Target sequence: MVSFSNSLLFLGAGAATIVINAGTAAASPGPNMEPPSPPSYRRSAQPVYQRSPQDSSSSDVGEEFTGDGTYYSPSVGTGACGWDNTDEEFVAALNADQFGSPANPNASPFCGRNITVTGPKGSVNATIVDKCPVCHQGDIDLSPTAFDQIADQAEGRVPISWTFVD

Starting binder sequence: ESFYEKAIRYLKENKDKFKKKYDKYKEEGGEVTKEELAELFKDLMKKTIKANGKSEDDVEESDINSIIKRLVVFIQQKGSFDSFVESVQ

Modelled complex:
Amino acid sequence: MVSFSNSLLFLGAGAATIVINAGTAAASPGPNMEPPSPPSYRRSAQPVYQRSPQDSSSSDVGEEFTGDGTYYSPSVGTGACGWDNTDEEFVAALNADQFGSPANPNASPFCGRNITVTGPKGSVNATIVDKCPVCHQGDIDLSPTAFDQIADQAEGRVPISWTFVD
Amino acid sequence: ESFYEKAIRYLKENKDKFKKKYDKYKEEGGEVTKEELAELFKDLMKKTIKANGKSEDDVEESDINSIIKRLVVFIQQKGSFDSFVESVQ
């Protein structure tokens, strides 16, 4: 029912009814503290992305990186984290300079980390699921769905800033 | 020269072979599917590896897959094989 929740916020009008638990209504322009409902935690058929136990990730949360944003097709094949993702998921590939070349990429501490990426058109939250071997420090390669939130696909490559959020 | 750059150079040097494969897919289905494009670029990756010998022993399969994923969307964005080859770098 409310699975779509957050996207509908942009309809601002109609309805609040959007969220049953009504919730996710109006989060985007409204304060994020407004969405009431004991939310739907992510459910569903999507893979549960487990983060590496190394998890000193909190030490770099909020650190701002800058670079270029591009897009790729996750659905073409399995990513470096060992998962199969779709072009409709909000997922990303981290540049090789930051991802590194670990002996087992599936065990990378970056796999499953969430980021916020800001481009010319806006911001998007995405999950790191892959490595971008042709990308450089600060670059992020986004699913097409995620890229659409920060730029028009016709631009191809746009300046971004981004942070780890967890 | 990165593996990606070697692959793009190989593609441009062997453009007619890959165009022929692309055109065959297009004739068979009217539009070239994402899966057919992935196969085209897998073939490019294999041939690039073979052409470069031992220097490609260090190329991980996940890196190859990631390059393919980018090239698939780029050629779809360009809308034709020729425009893709002229633009890719």
């Amino acid at each position: 029912m409310v699975s779509f929740s957050n996207s509908l916020l942009f309809l601002g009008a109609g309805a609040a009814t959007i969220v049953i638990n009504a919730g996710t209504a109006a989060a985007s322009p409204g304060p994020n503290m407004e969405p009431p409902s004991p939310p739907s935690y992510r459910r569903s058929a999507q893979p549960v992305y487990q983060r590496s136990p190394q998890d000193s990730s909190s030490s770099d949360v909020g650190e701002e990186f800058t670079g270029d944003g591009t897009y790729y097709s996750p659905s073409v094949g399995t990513g470096a984290c060992g998962w199969d993702n779709t072009d409709e998921e909000f997922v990303a590939a981290l540049n090789a300079d930051q991802f590194g070349s670990p002996a087992n990429p599936n065990a990378s501490p970056f796999c499953g980390r969430n980021i916020t990426v800001t481009g010319p058109k806006g911001s998007v939250n995405a999950t790191i699921v892959d490595k971008c071997p042709v990308c450089h420090q600060g670059d992020i390669d986004l699913s097409p769905t995620a890229f659409d939130q920060i730029a028009d696909q016709a631009e191809g490559r746009v300046p971004i800033s981004w942070t780890f959020v967890d | 020269e990165s593996f990606y750059e070697k692959a793009i150079r190989y593609l441009k040097e062997n453009k007619d072979k890959f165009k022929k494969k692309y055109d065959k897919y297009k004739e068979e289905g009217g539009e070239v599917t994402k899966e057919e494009l992935a196969e085209l670029f897998k073939d490019l990756m294999k041939k690039t590896i073979k052409a470069n010998g031992k220097s490609e022993d260090d190329v991980e399969e996940s890196d190859i897959n990631s390059i393919i994923k980018r090239l698939v969307v780029f050629i779809q964005q360009k809308g034709s094989f020729d425009s893709f080859v002229e633009s890719v770098q």

The target was the RlpA-like double-psi beta-barrel domain-containing protein of Tieghemiomyces parasiticus, and the binder was an 89-residue helical miniprotein. The site took in the target's stretch from T70 to G79, a neighboring patch from D130 to C135, and D87, D141 and residues near R157. The binder met it mainly with helix 3, joined by Y4 from helix 1 and K34 from helix 2. Nothing here was measured: every structure and every effect on binding was a computational prediction.

The first variant combined A38→W and K69→M. Binder A38 only grazed target V76, while K69 lay against target residues Y72 to P74, V76 and G77, hydrogen-bonded to the backbone there and formed a salt bridge with D130. As a result of the pair, much of the predicted affinity was lost. No reliable pose emerged. Methionine keeps lysine's reach but not its charge, and tryptophan may have been too bulky, so either could have been responsible.

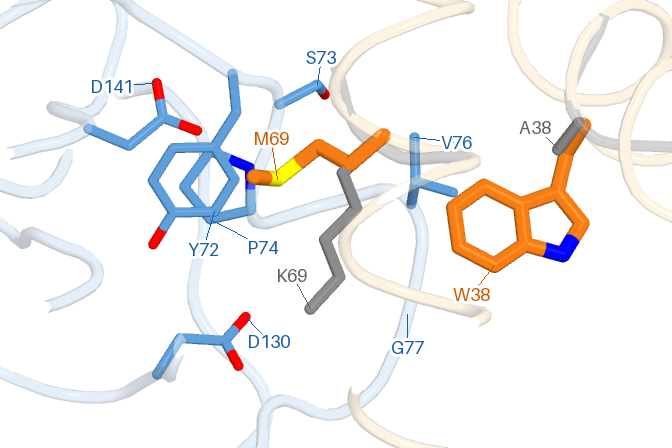
K69→M and A38→W laid onto the earlier pose near target Y72, S73, V76 and D130, with old side chains gray, new ones orange and target residues blue. Each close-up shows one of several predicted models, with close polar atoms joined by dashes; the text goes by what most predictions agree on, which may be fewer bonds.

Next came K69→I with R70→K. Beside K69 and its bridge to target D130, binder R70 hydrogen-bonded to target T70, rested on C132 and V134, and paired with D141. This variant was predicted to leave the binder far less able to bind. The model could not place it with confidence. Isoleucine cannot pair with an aspartate, and lysine offers fewer hydrogen-bond donors than arginine, so both acidic contacts may have suffered.

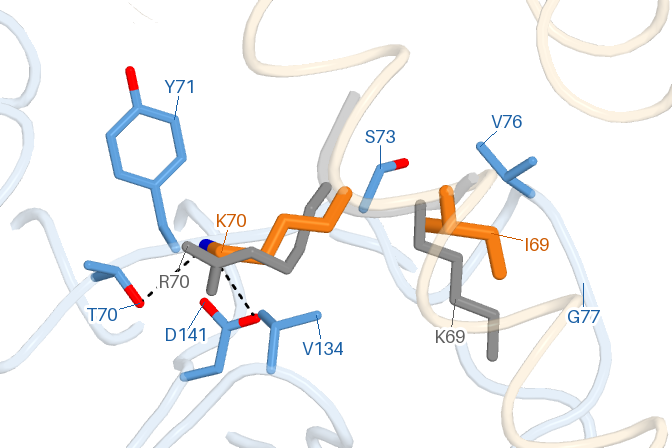
K69→I and R70→K, with target T70, S73, V76, V134 and D141.

K69→H was then paired with V73→L, changing the lysine that reached target D130 and the valine that sat on target Y71, Y72 and S73. In the prediction, this variant bound much less tightly than the working design. Its pose was uncertain. Histidine is shorter than lysine and mostly neutral, making it a plausible culprit, though leucine could also have crowded the valine's place.

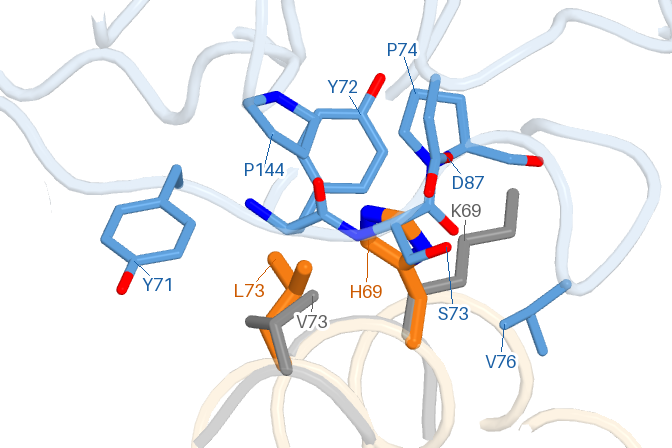
K69→H and V73→L laid onto the earlier pose, with target Y71, Y72, S73, P74 and V76.

Another variant carried R70→Y and V73→K, replacing the partner of target D141 and the valine on target Y71 to S73. Were the binder to take on both, the expected result would be a large loss of binding. No dependable complex was modelled. Tyrosine would give up the salt bridge and put a bulky ring in its place, while lysine would bring charge to a nonpolar contact.

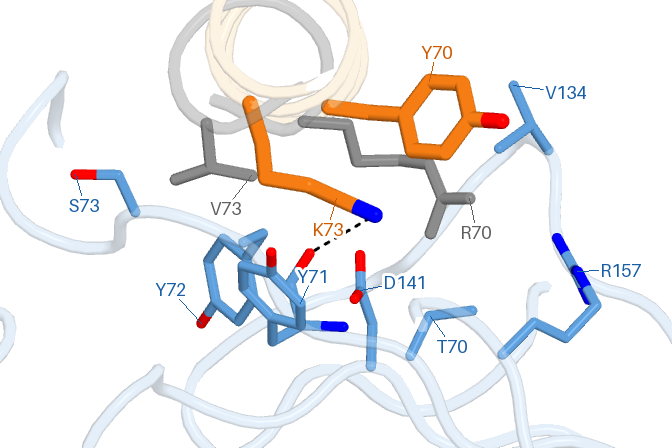
R70→Y and V73→K, with target T70, Y71, Y72, V134 and D141.

V73→K appeared again, now with Q77→V. Binder V73 rested on target Y71 to S73, and Q77 hydrogen-bonded to target Y71 and the backbone of Q153 and A154. With these mutations, predicted affinity fell. K73 kept the valine's contacts and reached target P144, whereas V77 merely leaned on Y71, so the missing hydrogen bonds may have been the cost. Since K73 could be accommodated here, the previous, larger loss probably involved Y70.

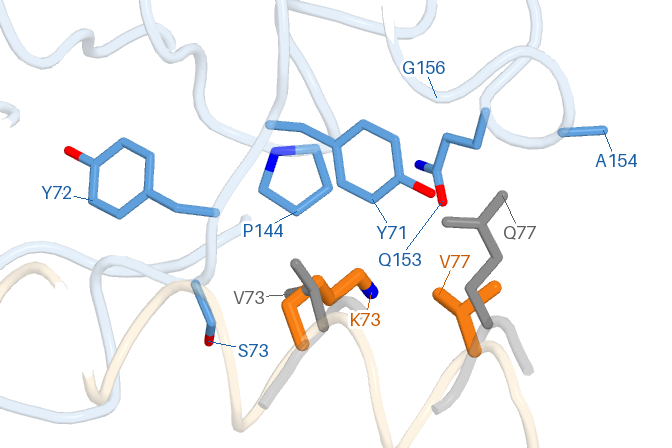
V73→K and Q77→V, with target Y71, Y72, S73, P144, Q153 and A154.

S62→E and S66→N changed two serines of helix 3. Binder S62 touched target A80, and S66 lay on P133 while hydrogen-bonding to D130 and the K131 backbone. The variant was expected to be less able to bind. It gave no trustworthy pose, so I could only suspect that larger side chains fitted poorly this close to the target.

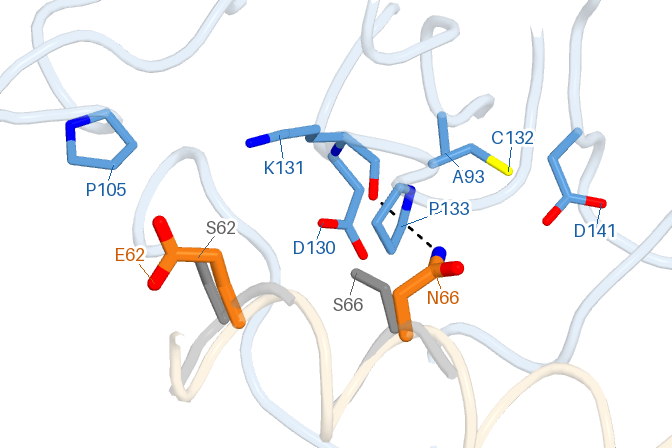
S66→N and S62→E, with target D130, K131, C132 and P133.

Y25→F came together with R70→H. Binder Y25 had no lasting contact with the target, and R70 engaged target T70, C132, V134 and D141, near the like charge of R157. This variant was computed to bind more tightly, and it became the working design. H70 kept the contact with V134 and hydrogen-bonded to D141, F25 stayed off the interface, and binder V72 lost touch with target V76. Relief of repulsion from R157 was conceivable, as was an effect of F25 on the binder's fold, but neither mutation was tested alone.

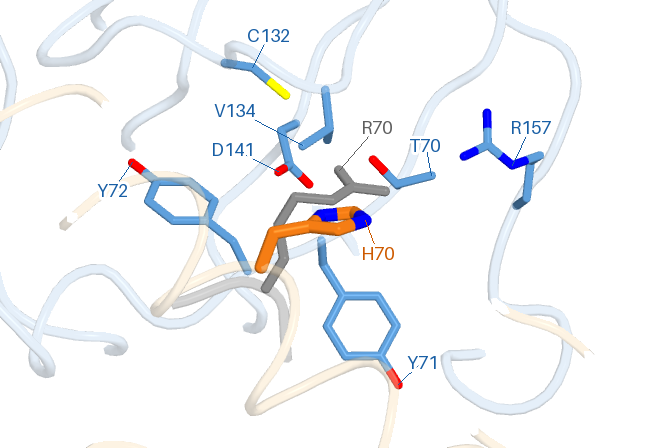
R70→H, with target T70, C132, V134, D141 and R157.

On that background came K34→I and S66→T. Binder K34 formed a salt bridge with target D87, and S66 still met D130, K131 and P133. Taking on both was predicted to bring a large loss of binding. The model found no convincing placement. Isoleucine removed the charge facing D87, and threonine's extra methyl may have crowded a close contact.

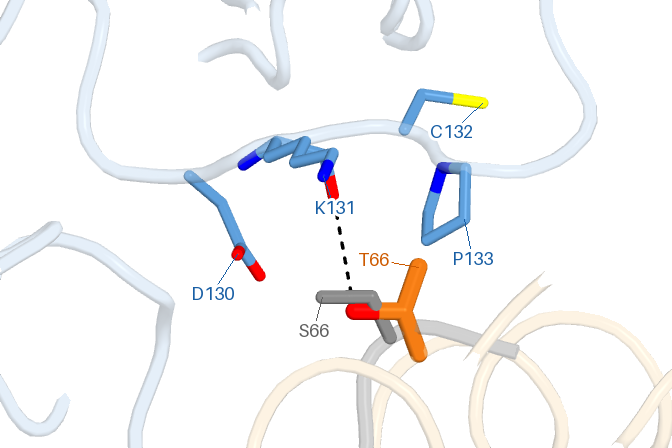
S66→T, with target D130, K131, C132 and P133.

K34→D and Q77→K altered the binder's salt bridge to target D87 and its hydrogen bond to target Y71. As a result, computed affinity dropped sharply. Again the pose was unresolved. An aspartate facing D87 would turn attraction into repulsion, which fitted the previous variant in suggesting a need for positive charge at 34, although K77 may have contributed.

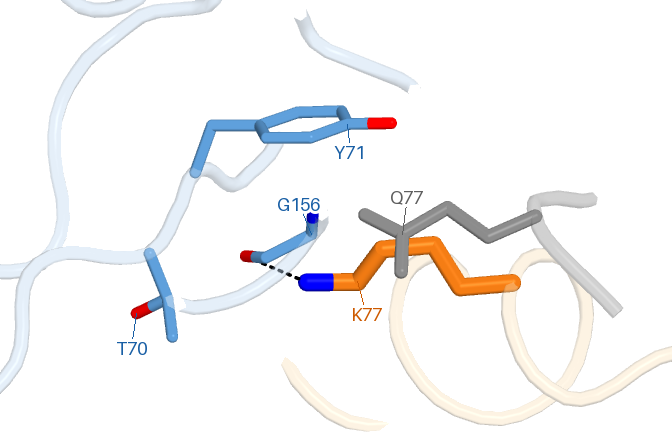
Q77→K, with target T70, Y71 and G156.

The next variant combined the reversion H70→R with Q77→R. Binder H70 touched target V134 and D141, and Q77 hydrogen-bonded to target Y71. The pair was predicted to leave the binder better able to bind, and both were carried forward along with F25. R70 recovered its contacts with target T70 and C132 and its salt bridge to D141. R77 kept the bond to Y71 and also lay against Y71, A154 and G156, as its long, flat-ended side chain allowed. Either arginine could have supplied the gain, and since R157 was close again, relief of repulsion looked less persuasive as an account of the earlier one.

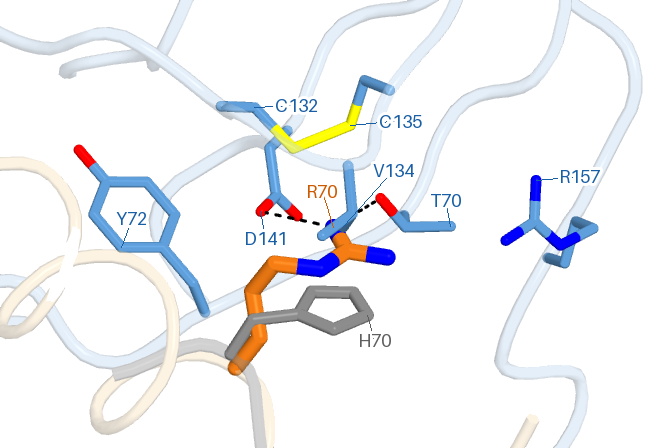
H70→R, with target T70, C132, V134, D141 and R157.

N65→E and I67→V followed. Binder N65 hydrogen-bonded to the backbone of target T78, and I67 just brushed P133 and V134. The modelled variant bound far less tightly than the working design. E65 made no steady contact, and V67 only skimmed V134. Binder S62, K69 and R70 also lost their packing on target A80, P74 and C132, respectively. Glutamate lacks asparagine's side-chain donor, and valine is smaller than isoleucine, so together they may have unsettled the seating of helix 3.

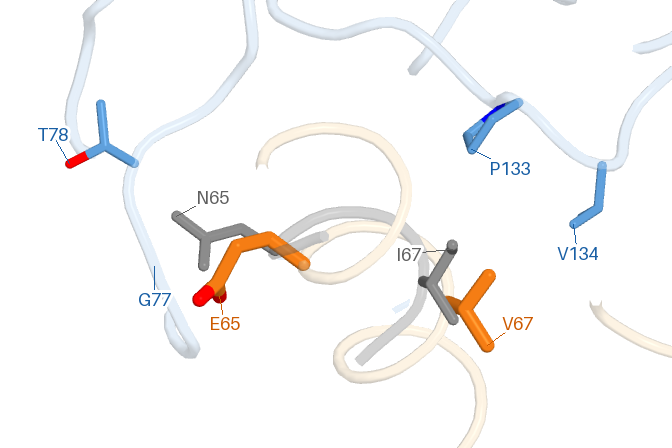
N65→E and I67→V, with target G77, T78, P133 and V134.

E60→M was tried with K69→R. Binder E60, in a loop, made only glancing contact with target P105, while K69 held D130 and the backbone of S73, G77 and T78. Were the binder to adopt these, the predicted result would be much weaker binding. M60 settled onto P105 and R69 kept the salt bridge, but R69 left target G77 and bonded to the V76 backbone instead. Binder I67 gained packing on target V134, while the links from binder K34, N65 and R77 to target S75, T78 and A154, respectively, disappeared. Charge alone seemed insufficient at 69, where the broader arginine may have disturbed the fit.

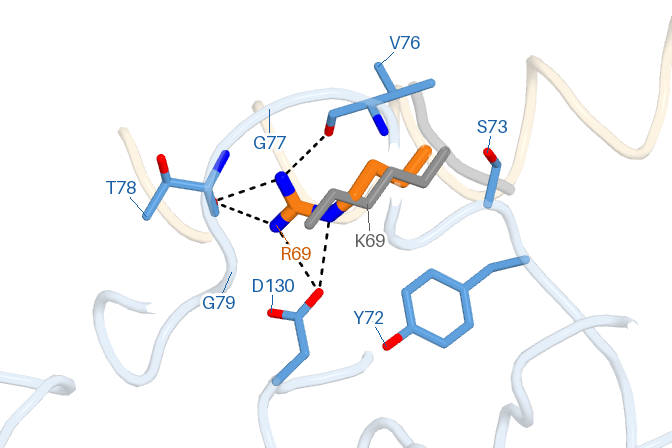
K69→R, with target S73, V76, G77, T78 and D130.

K69→M and R77→M then replaced the lysine paired with target D130 and the arginine resting on target Y71, A154 and G156. Predicted affinity was greatly reduced. The binder shifted, neither methionine held a steady contact, and binder K34 lost its hydrogen bond to target S75. Long, greasy side chains apparently could not stand in for the polar groups at these positions.

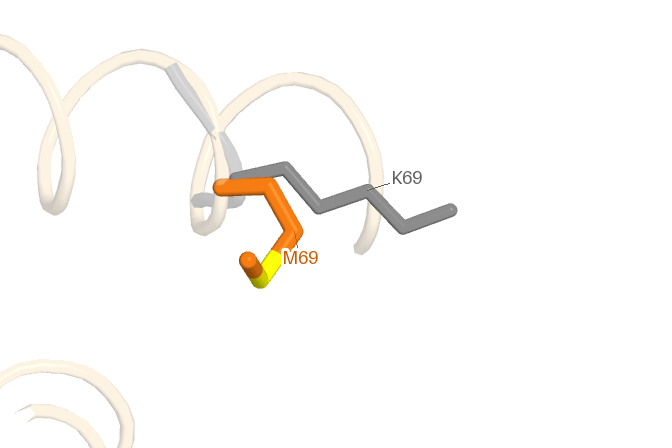
K69→M, with the old binder laid onto the new pose and no target residue near enough to be drawn.

K69→R returned alongside R70→E, changing the binder residues that bridged to target D130 and D141. This variant was expected to be far less able to bind. No credible pose was obtained. Glutamate would face the like charge of D141, probably compounding any poor fit of arginine at 69.

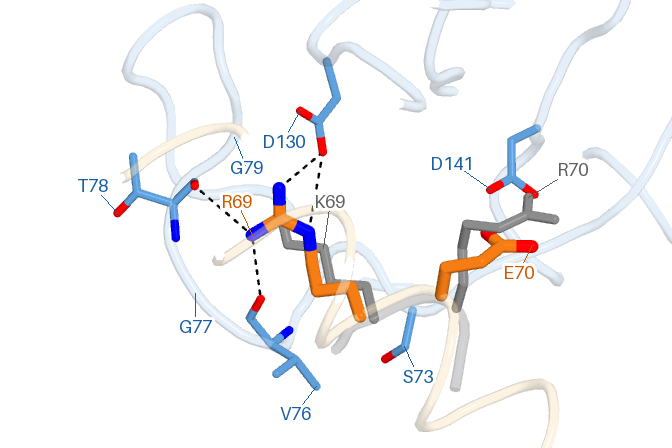
K69→R and R70→E, with target S73, G77, T78, D130 and D141.

K21→I and K42→R changed lysines in helices 1 and 2, neither of which steadily touched the target. The variant was predicted to bind more tightly, and both mutations were kept. I21 stayed out of contact, while R42 hydrogen-bonded to the backbone of target V76. Binder Y4 gained target P133, and K34 and V72 gained target S73, though binder S62 and D63 lost their contacts. The new backbone bond was a likely contributor, but an indirect effect of I21 could not be excluded.

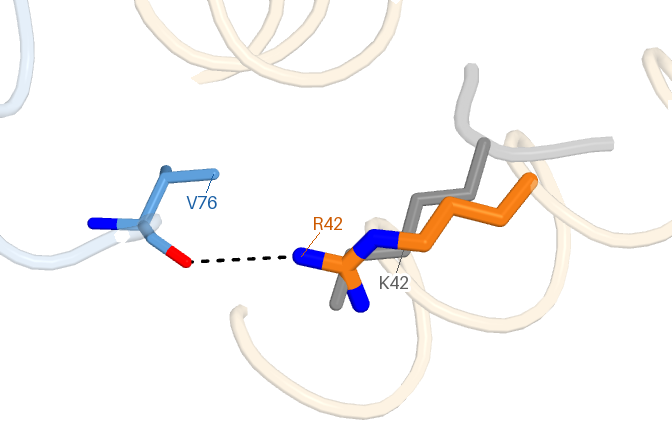
K42→R, with target V76.

That variant was the best overall. It differed from the start by K21→I, Y25→F, K42→R and Q77→R, had a confidently modelled interface, and was predicted to bind far better.

Final binder sequence: ESFYEKAIRYLKENKDKFKKIYDKFKEEGGEVTKEELAELFRDLMKKTIKANGKSEDDVEESDINSIIKRLVVFIQRKGSFDSFVESVQ

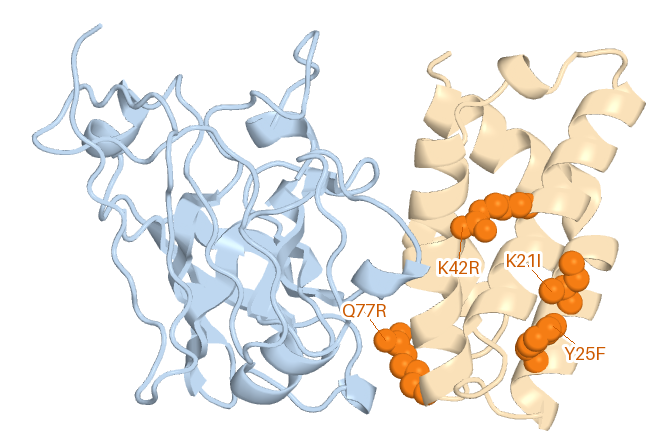
The whole final complex, with the target pale blue, the binder pale orange and side chains that differ from the start as orange spheres.

The predictions favored a binder that met this target's aspartates with positive charges and its exposed backbone with hydrogen-bond donors. Lysine at binder position 69 looked central, reaching target D130 and the T78 backbone; every variant replacing it fared far worse, though always with a second mutation. Lysine at 34 suited target D87, and arginine at 70 suited D141, with histidine a workable alternative. Arginines at 77 and 42 served target Y71 and the V76 backbone. Around these, binder Y4 and the small S66 covered target P133, while nonpolar I68, V72 and V73 lay along target Y71 to V76. The predictions argued against acidic residues at 34, 65 or 70, purely hydrophobic replacements at 34, 69 or 77, and anything larger than serine at 66.